Recognition of a bacterial acyl carrier protein by a helical minibinder

The surface that the binder covered on the bacterial acyl carrier protein was mostly helical, with exposed hydrophobic side chains lying beside an acidic stretch that continued into a loop. All structures described here were computed, and each outcome reflects how a structure prediction model rated the interface, with nothing measured.

The target sequence was: MILKKVAEVIVDTAGCKLEDVTPEAELAALGVDSLKAITVLFELEEAFDIEIPNEVIPSIVTVGDIVNKIKEIQG

The starting design, a minibinder of 92 residues, was: SPTLSPELDRKIRAFARALGAANPDAPEDDVAFVLSHLAERFLRKYRGRPEREREEGRRFLAEFIRGIFGPYEGYDPAAIEEILDLIMAEAQ

Folding the sequences together gives this model.
């Protein structure tokens, strides 16, 4: 499941609580600064064998944004 | 990284170590991972492409790297230029 994997990577990278990683959660509110956000996205690129275009990255604000982008690229 | 030359890997790790030493919120392993991933992506995308395309890619990569790491204490643009030069040499 995409959300489950995304949440695992976010927790591993930022050290936040898994229960706080909801689709509505903003990455910044979870303690995911710019470097950690890029780290998470690149780990997910490897996990899902996808490429998230660099120009898309600034538009990613919430956990749900990540999940939706992965679905769009895979789909 | 097994796909990057030893010299490029060493330069990336050196930059990451220096930045991580100066910035608790930029751990060496995260910095090295991001730079290695960007280098690997650049090589996959641009190896063997026309020089014009590789140079355009270098400009975008340089600005992306500066956007990520530029705000950190001790950011060394000369070290990044060395890394970019090595990436470009490997992309030929």
């Amino acid at each position: 499941m995409i959300l489950k994997k995304v949440a695992e990577v976010i927790v591993d990278t930022a050290g936040c609580k898994l229960e706080d990683v909801t689709p509505e959660a903003e990455l910044a509110a979870l303690g995911v600064d710019s470097l950690k956000a890029i780290t998470v996205l690149f780990e997910l690129e490897e996990a899902f064998d996808i490429e998230i275009p660099n120009e898309v990255i600034p538009s990613i604000v919430t956990v749900g944004d990540i999940v939706n982008k992965i679905k769009e690229i895979q789909g | 990284s097994p796909t990057l030359s030893p010299e490029l890997d060493r330069k990336i790790r050196a930059f990451a170590r220096a930045l991580g030493a100066a910035n608790p919120d930029a751990p060496e392993d995260d910095v090295a991972f991001v730079l290695s991933h960007l280098a690997e992506r650049f090589l996959r995308k641009y190896r063997g492409r026309p020089e014009r395309e590789r140079e355009e890619g270098r400009r975008f990569l340089a600005e992306f790297i500066r956007g990520i790491f530029g705000p950190y204490e001790g950011y060394d643009p000369a070290a990044i230029e060395e890394i970019l030069d090595l990436i470009m040499a490997e992309a030929q």

On the binder's second helix, Phe33, Val34, His37 and Leu38 gathered around target Phe42, flanked by Asp30 and Arg41. Phe64, Ile68 and Phe69 reached the target from the third helix. Each mutant was made from the template, meaning the best design up to that point, and compared with it. Edited residues always belong to the binder.

Val34→Tyr replaced a small side chain that rested against target Ile38 and Phe42. The mutant ranked far lower than the starting design. The model could not place the binder with confidence, so no new contacts could be assigned. Probably the ring was too bulky for the space that valine had filled.

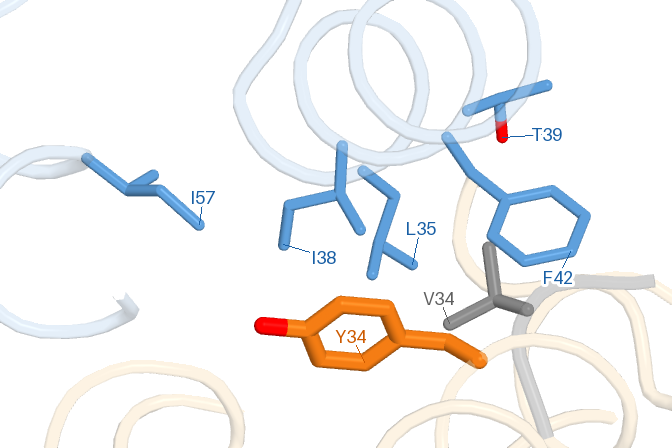
Val34→Tyr, with the old side chain in gray, the new one in orange, and target Leu35, Ile38, Thr39, Phe42 and Ile57 in blue. Here and below, any dashes link polar atoms that lie close in one sampled model; the text counts only contacts that most of the models share.

Ile68→Thr changed a third-helix residue that touched target Ile38. The modelled interface improved, and this mutant became the template. Threonine still met Ile38. Elsewhere, binder Asp25 no longer lay near target Asp33, and binder Tyr72 left target Leu35. Less repulsion between the aspartates may have helped, although the contacts gave no firm explanation.

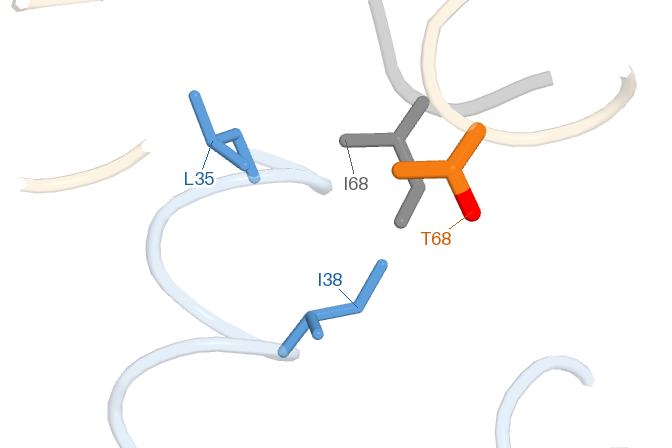
Ile68→Thr beside target Leu35 and Ile38.

Phe64→Tyr added a hydroxyl to a ring that lay against target Asn54 and Ile57. The modelled interaction became much weaker. Tyrosine kept Asn54 but lost Ile57, and binder Asp25 again approached target Asp33. A polar tip was presumably hard to accommodate beside the target's isoleucine.

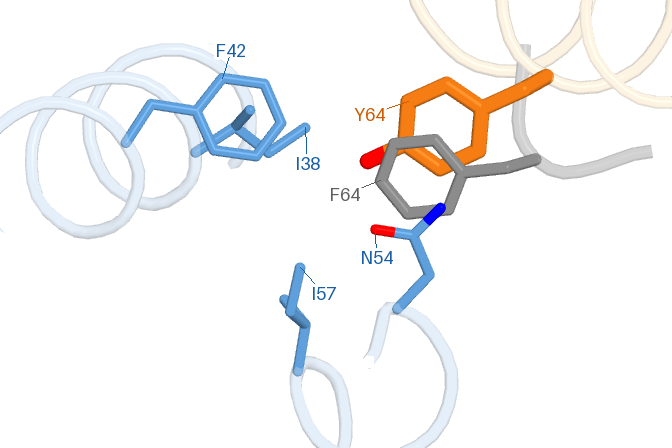
Phe64→Tyr with target Ile38, Phe42, Asn54 and Ile57.

His37→Trp exchanged a residue that contacted target Phe42 and hydrogen-bonded to target Glu45 and Glu46. By the model, this mutant was far less likely to bind, and no reliable arrangement of the complex emerged. Histidine probably suited this boundary between aromatic and acidic surface because it is compact and has two ring nitrogens, whereas the larger indole has one.

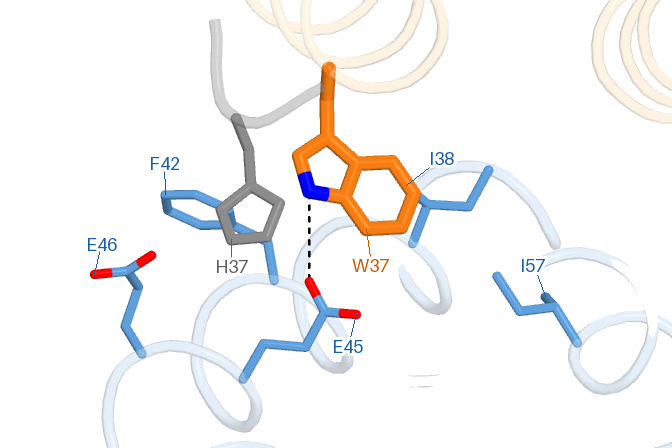
His37→Trp near target Phe42, Glu45 and Glu46.

Arg41→Tyr altered a residue that formed salt bridges with target Glu45 and Glu51 and hydrogen bonds with the target's Asn54 and Ile52 backbone. Predicted binding was much worse. Tyrosine leaned on Glu51 and Asn54 and hydrogen-bonded to target Glu55, but the salt bridges were gone. A neutral ring apparently could not replace a positive charge in this acidic region.

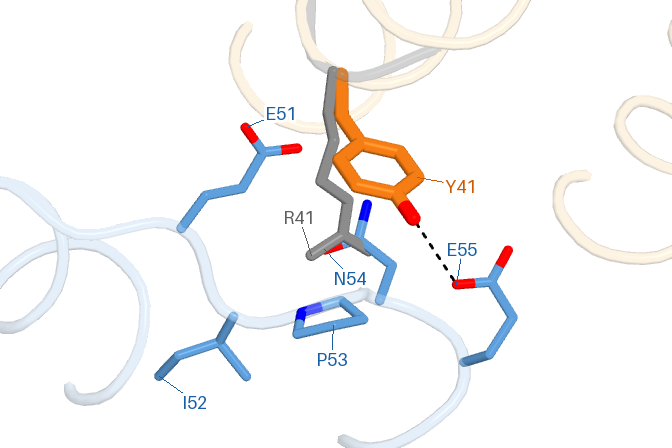
Arg41→Tyr with target Glu51 through Glu55, the old binder superimposed on the new pose.

Phe64→Leu put a branched aliphatic group in place of the ring touching target Asn54 and Ile57. The modelled interface deteriorated sharply. Leucine retained both partners and added target Ile38 and Pro58, but contacts shifted along the second helix, where binder Phe33 lost target Thr39 and Phe42. The local gains may have come at the cost of the binder's overall seating.

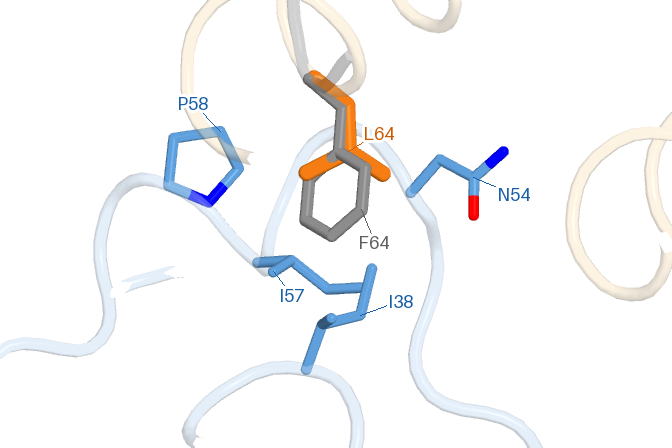
Phe64→Leu with target Ile38, Asn54, Ile57 and Pro58, the old binder superimposed on the new pose.

Asp30→Met changed a residue that had paired with target Lys36 in the starting design but rested on target Leu35 in the template. The modelled interaction grew stronger, and the edit was carried forward alongside Thr68. Methionine lay across the target's Leu35, Lys36 and Thr39. Its flexible, nonpolar chain probably covered their hydrocarbon portions better than a short carboxylate could.

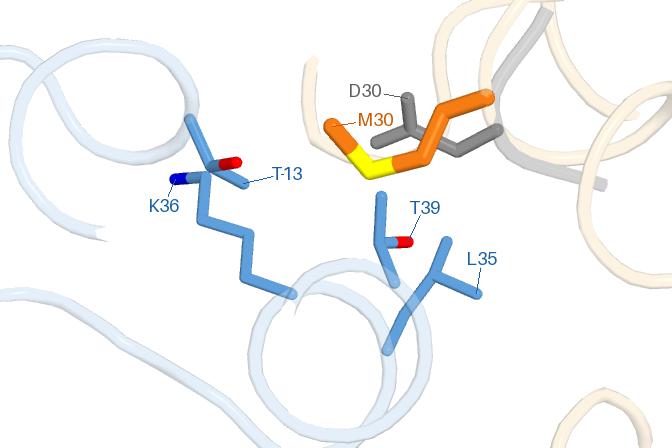
Asp30→Met with target Thr13, Leu35, Lys36 and Thr39.

Pro6→Ala fell in the first helix, at a residue with no lasting target contact. The ranking was essentially unchanged, and the template was kept. Alanine also stayed clear of the target, which likely explained the indifference.

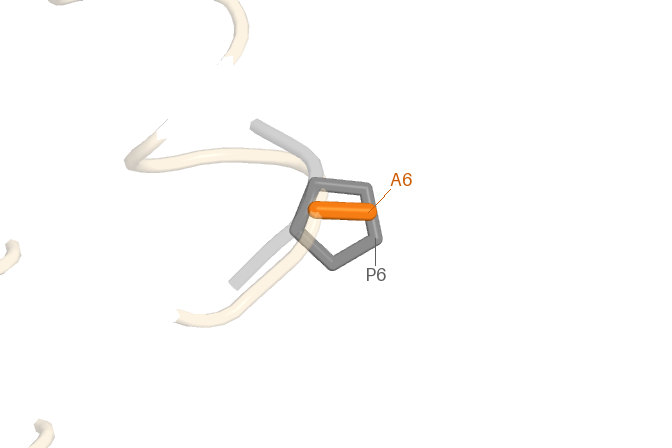
Pro6→Ala, with no target residue near enough to draw.

Phe64→Ser substituted a small polar group for the ring, which now touched target Ile38, Asn54 and Ile57. This mutant ranked far below the template. Serine only grazed Asn54, and binder Phe69 came away from target Leu35. The short side chain presumably left the two target isoleucines poorly covered.

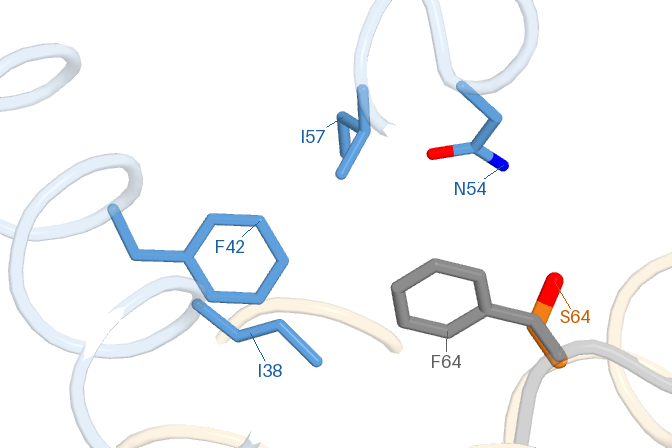
Phe64→Ser with target Ile38, Phe42, Asn54 and Ile57.

Ser5→Leu changed a loop residue near the binder's amino terminus that did not consistently meet the target. Predicted binding stayed about the same, and the edit was not retained. Leucine found no partner either, so its added hydrophobic surface seemed to go unused.

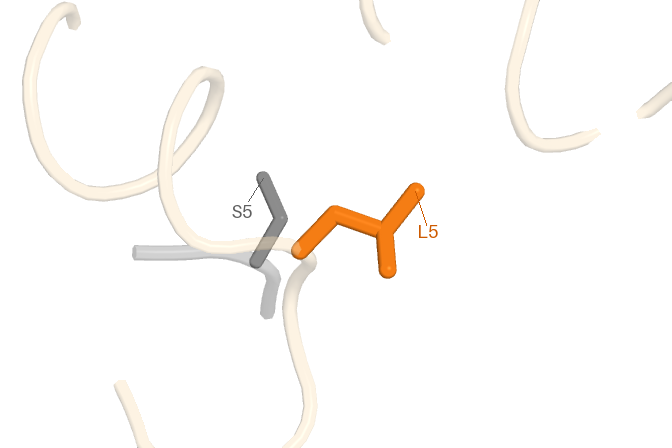
Ser5→Leu, with no target residue within drawing range.

Met30→Ser shortened the side chain spanning target Leu35, Lys36 and Thr39. The mutant was predicted to bind worse. Serine made only glancing contact with Thr39. This suggested that methionine's advantage over aspartate had come from the surface it covered, beyond any effect of removing a charge.

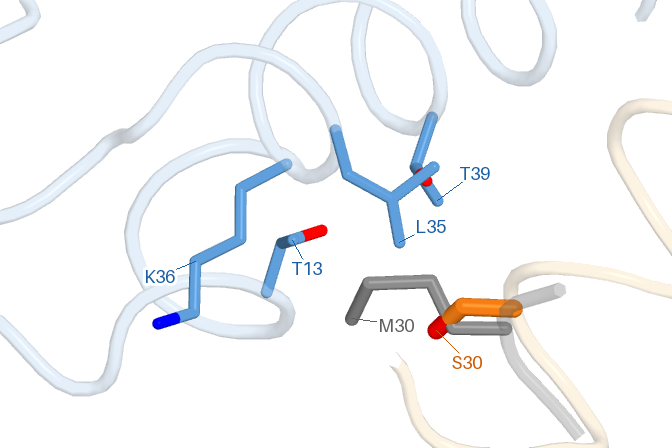
Met30→Ser with target Thr13, Leu35, Lys36 and Thr39.

Gly20→Ser added a side chain at a first-helix position that lay off the interface. The modelled interaction was about as strong as before, and glycine stayed in the template. Serine formed no persistent target contact and was probably too remote to matter.

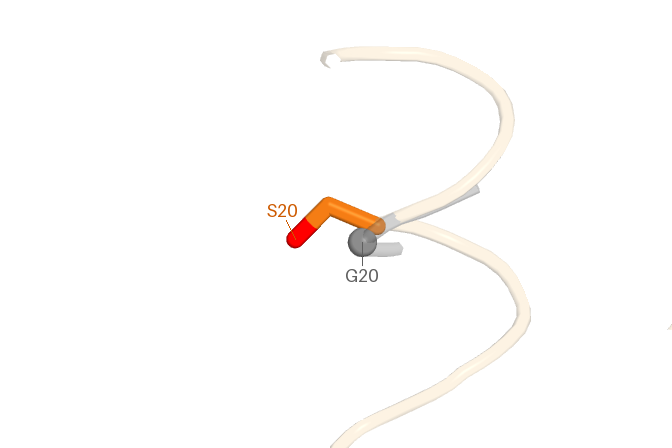
Gly20→Ser, with no target residue close enough to appear.

Arg41→Lys exchanged the basic group that paired with target Glu45 and Glu51 and hydrogen-bonded to target Asn54. The modelled interface improved, and Lys41 joined Met30 and Thr68 in the template. Lysine kept the Glu45 salt bridge and the Asn54 bond, and still touched Glu51 without a salt bridge. It also lay against target Phe42 and donated a hydrogen bond to the backbone of target Ile52, while binder His37 regained its packing against Glu45. The compact ammonium group may have fitted among these acceptors more easily than the broad guanidinium.

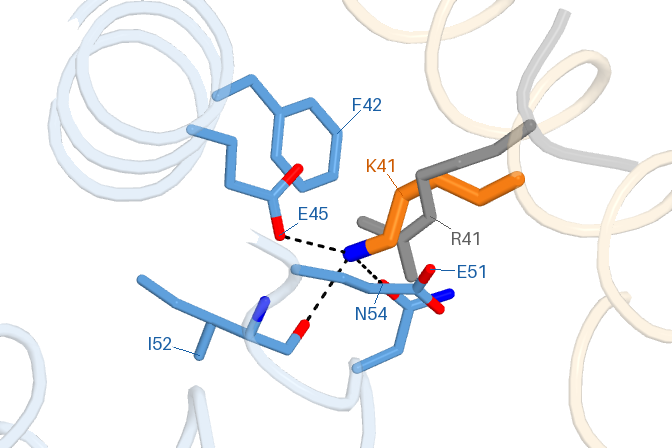
Arg41→Lys among target Phe42, Glu45, Glu51, Ile52 and Asn54.

Tyr72→Met replaced a loop residue that was by then back in contact with target Leu35. The mutant ranked about level with the template and was not adopted. Methionine touched the same leucine, suggesting that this contact did not require a ring.

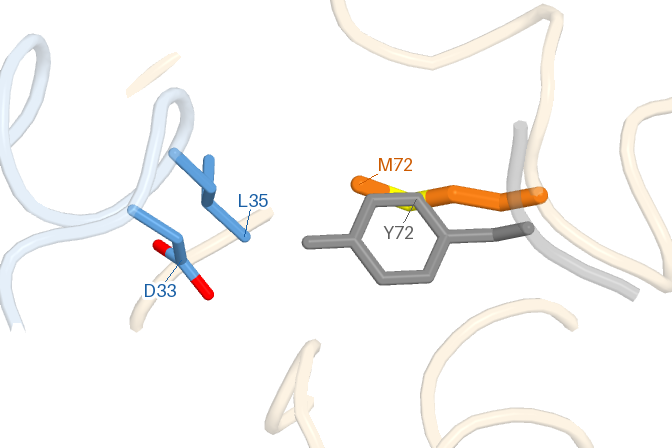
Tyr72→Met beside target Asp33 and Leu35.

Phe60→Lys introduced a charge at a third-helix position without a regular target partner. By the model, binding was about as likely as before, so the template stood. Lysine made no stable contact either. A positive charge apparently offered little unless it was placed to engage one of the target's acids.

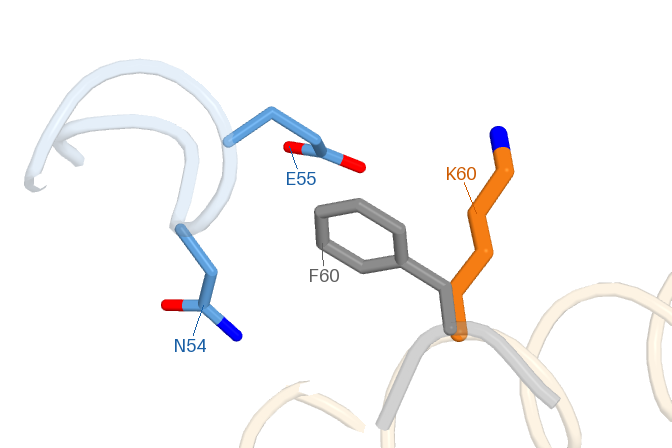
Phe60→Lys with target Asn54 and Glu55.

Phe64→His placed a smaller, more polar ring where phenylalanine met target Ile38, Asn54 and Ile57. The modelled interaction weakened greatly. Histidine held only Asn54, and a new salt bridge between binder Lys45 and target Glu55 did not compensate. Aromatic character alone seemed insufficient without hydrophobic contact to the isoleucines.

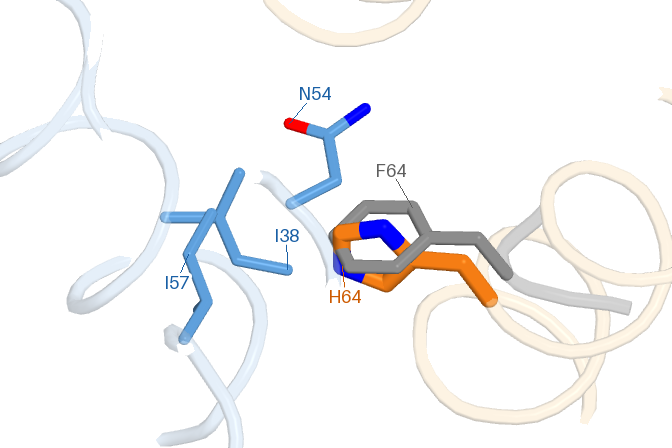
Phe64→His with target Ile38, Asn54 and Ile57.

Lys41→Tyr changed the residue that paired with target Glu45, touched target Phe42 and Glu51, and hydrogen-bonded to the target's Ile52 backbone and Asn54. The mutant ranked lower. Tyrosine lay along target Glu51, Pro53, Asn54 and Glu55, again hydrogen-bonding to Glu55, while binder Phe64 lost Asn54. As with the replacement of arginine, the missing charge was a likely cause.

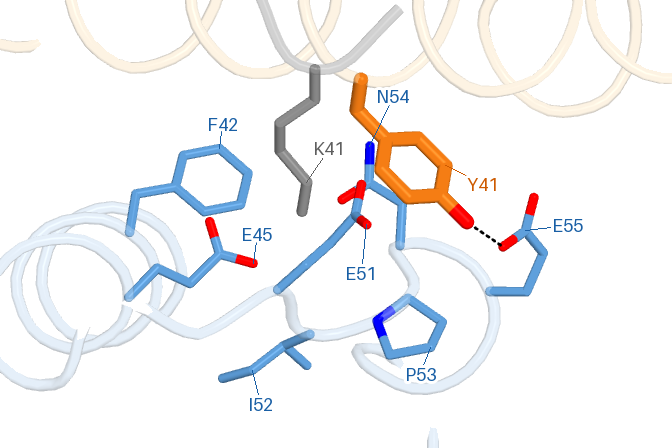
Lys41→Tyr with target Phe42, Glu45 and Glu51 through Glu55.

Val34→Leu lengthened a side chain nestled among target Leu35, Ile38, Thr39 and Phe42. The modelled interface deteriorated. Leucine touched the same residues, so the contacts did not explain the result. Together with the tyrosine mutant, it suggested a site with little room for anything larger than valine.

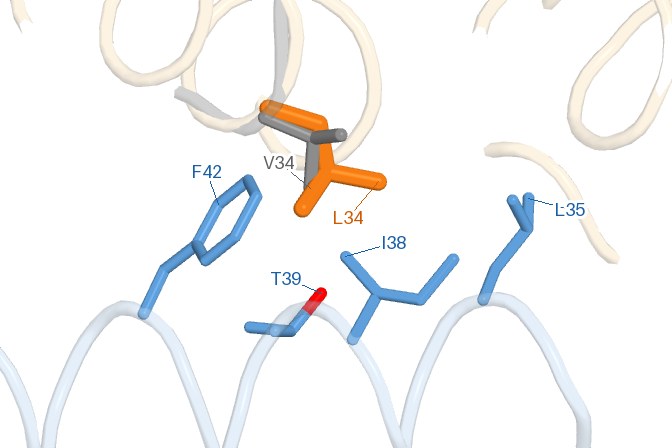
Val34→Leu among target Leu35, Ile38, Thr39 and Phe42.

Phe64→Val set a short, branched side chain in place of the ring against target Ile38, Asn54 and Ile57. The model made this mutant much less likely to bind. Valine had no sustained contact with the target and, though hydrophobic, was probably too short to span the gap.

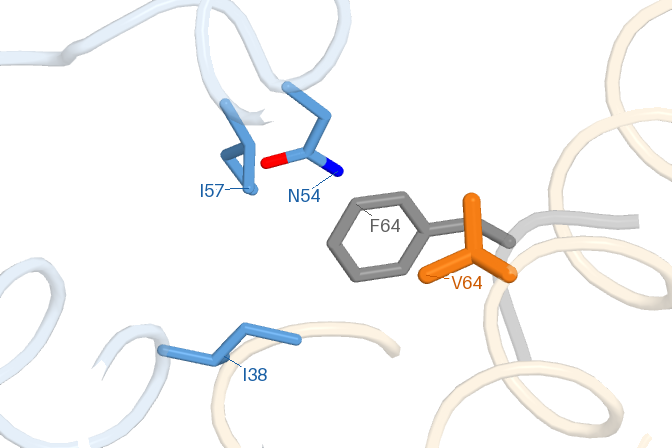
Phe64→Val with target Ile38, Asn54 and Ile57.

The best design of the series carried Asp30→Met + Arg41→Lys + Ile68→Thr. It ranked far higher than the starting design, and its interface was predicted with confidence.

Its sequence was: SPTLSPELDRKIRAFARALGAANPDAPEDMVAFVLSHLAEKFLRKYRGRPEREREEGRRFLAEFIRGTFGPYEGYDPAAIEEILDLIMAEAQ

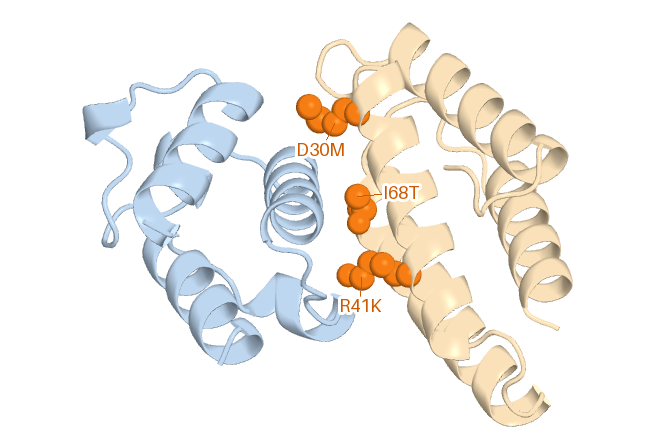
The whole final complex, with the target in pale blue, the binder in pale orange and the side chains that differ from the start as orange spheres.

For this target, the predictions favored a closely fitted hydrophobic face with a positive charge at its acidic border. On the binder's second helix, that meant a long nonpolar residue at position 30 over target Leu35, Lys36 and Thr39, and a small valine at 34, with the unvaried Phe33 and Leu38 also meeting target Phe42. Histidine at 37 linked that ring to target Glu45 and Glu46. Position 41 did best with a cation, lysine ahead of arginine, directed at the target's Glu45, Asn54 and Ile52 backbone. On the third helix, phenylalanine at 64 ranked far above every alternative tried, and threonine was preferred to isoleucine at 68.

The predictions disfavored extra bulk at binder positions 34 and 37, a short polar residue at 30, tyrosine at 41, and a smaller or more polar side chain at 64. The edits tried at 5, 6, 20, 60 and 72 made little difference. Added contacts alone were a poor guide, since leucine at 64 and tyrosine at 41 both reached new partners and were still predicted to bind worse.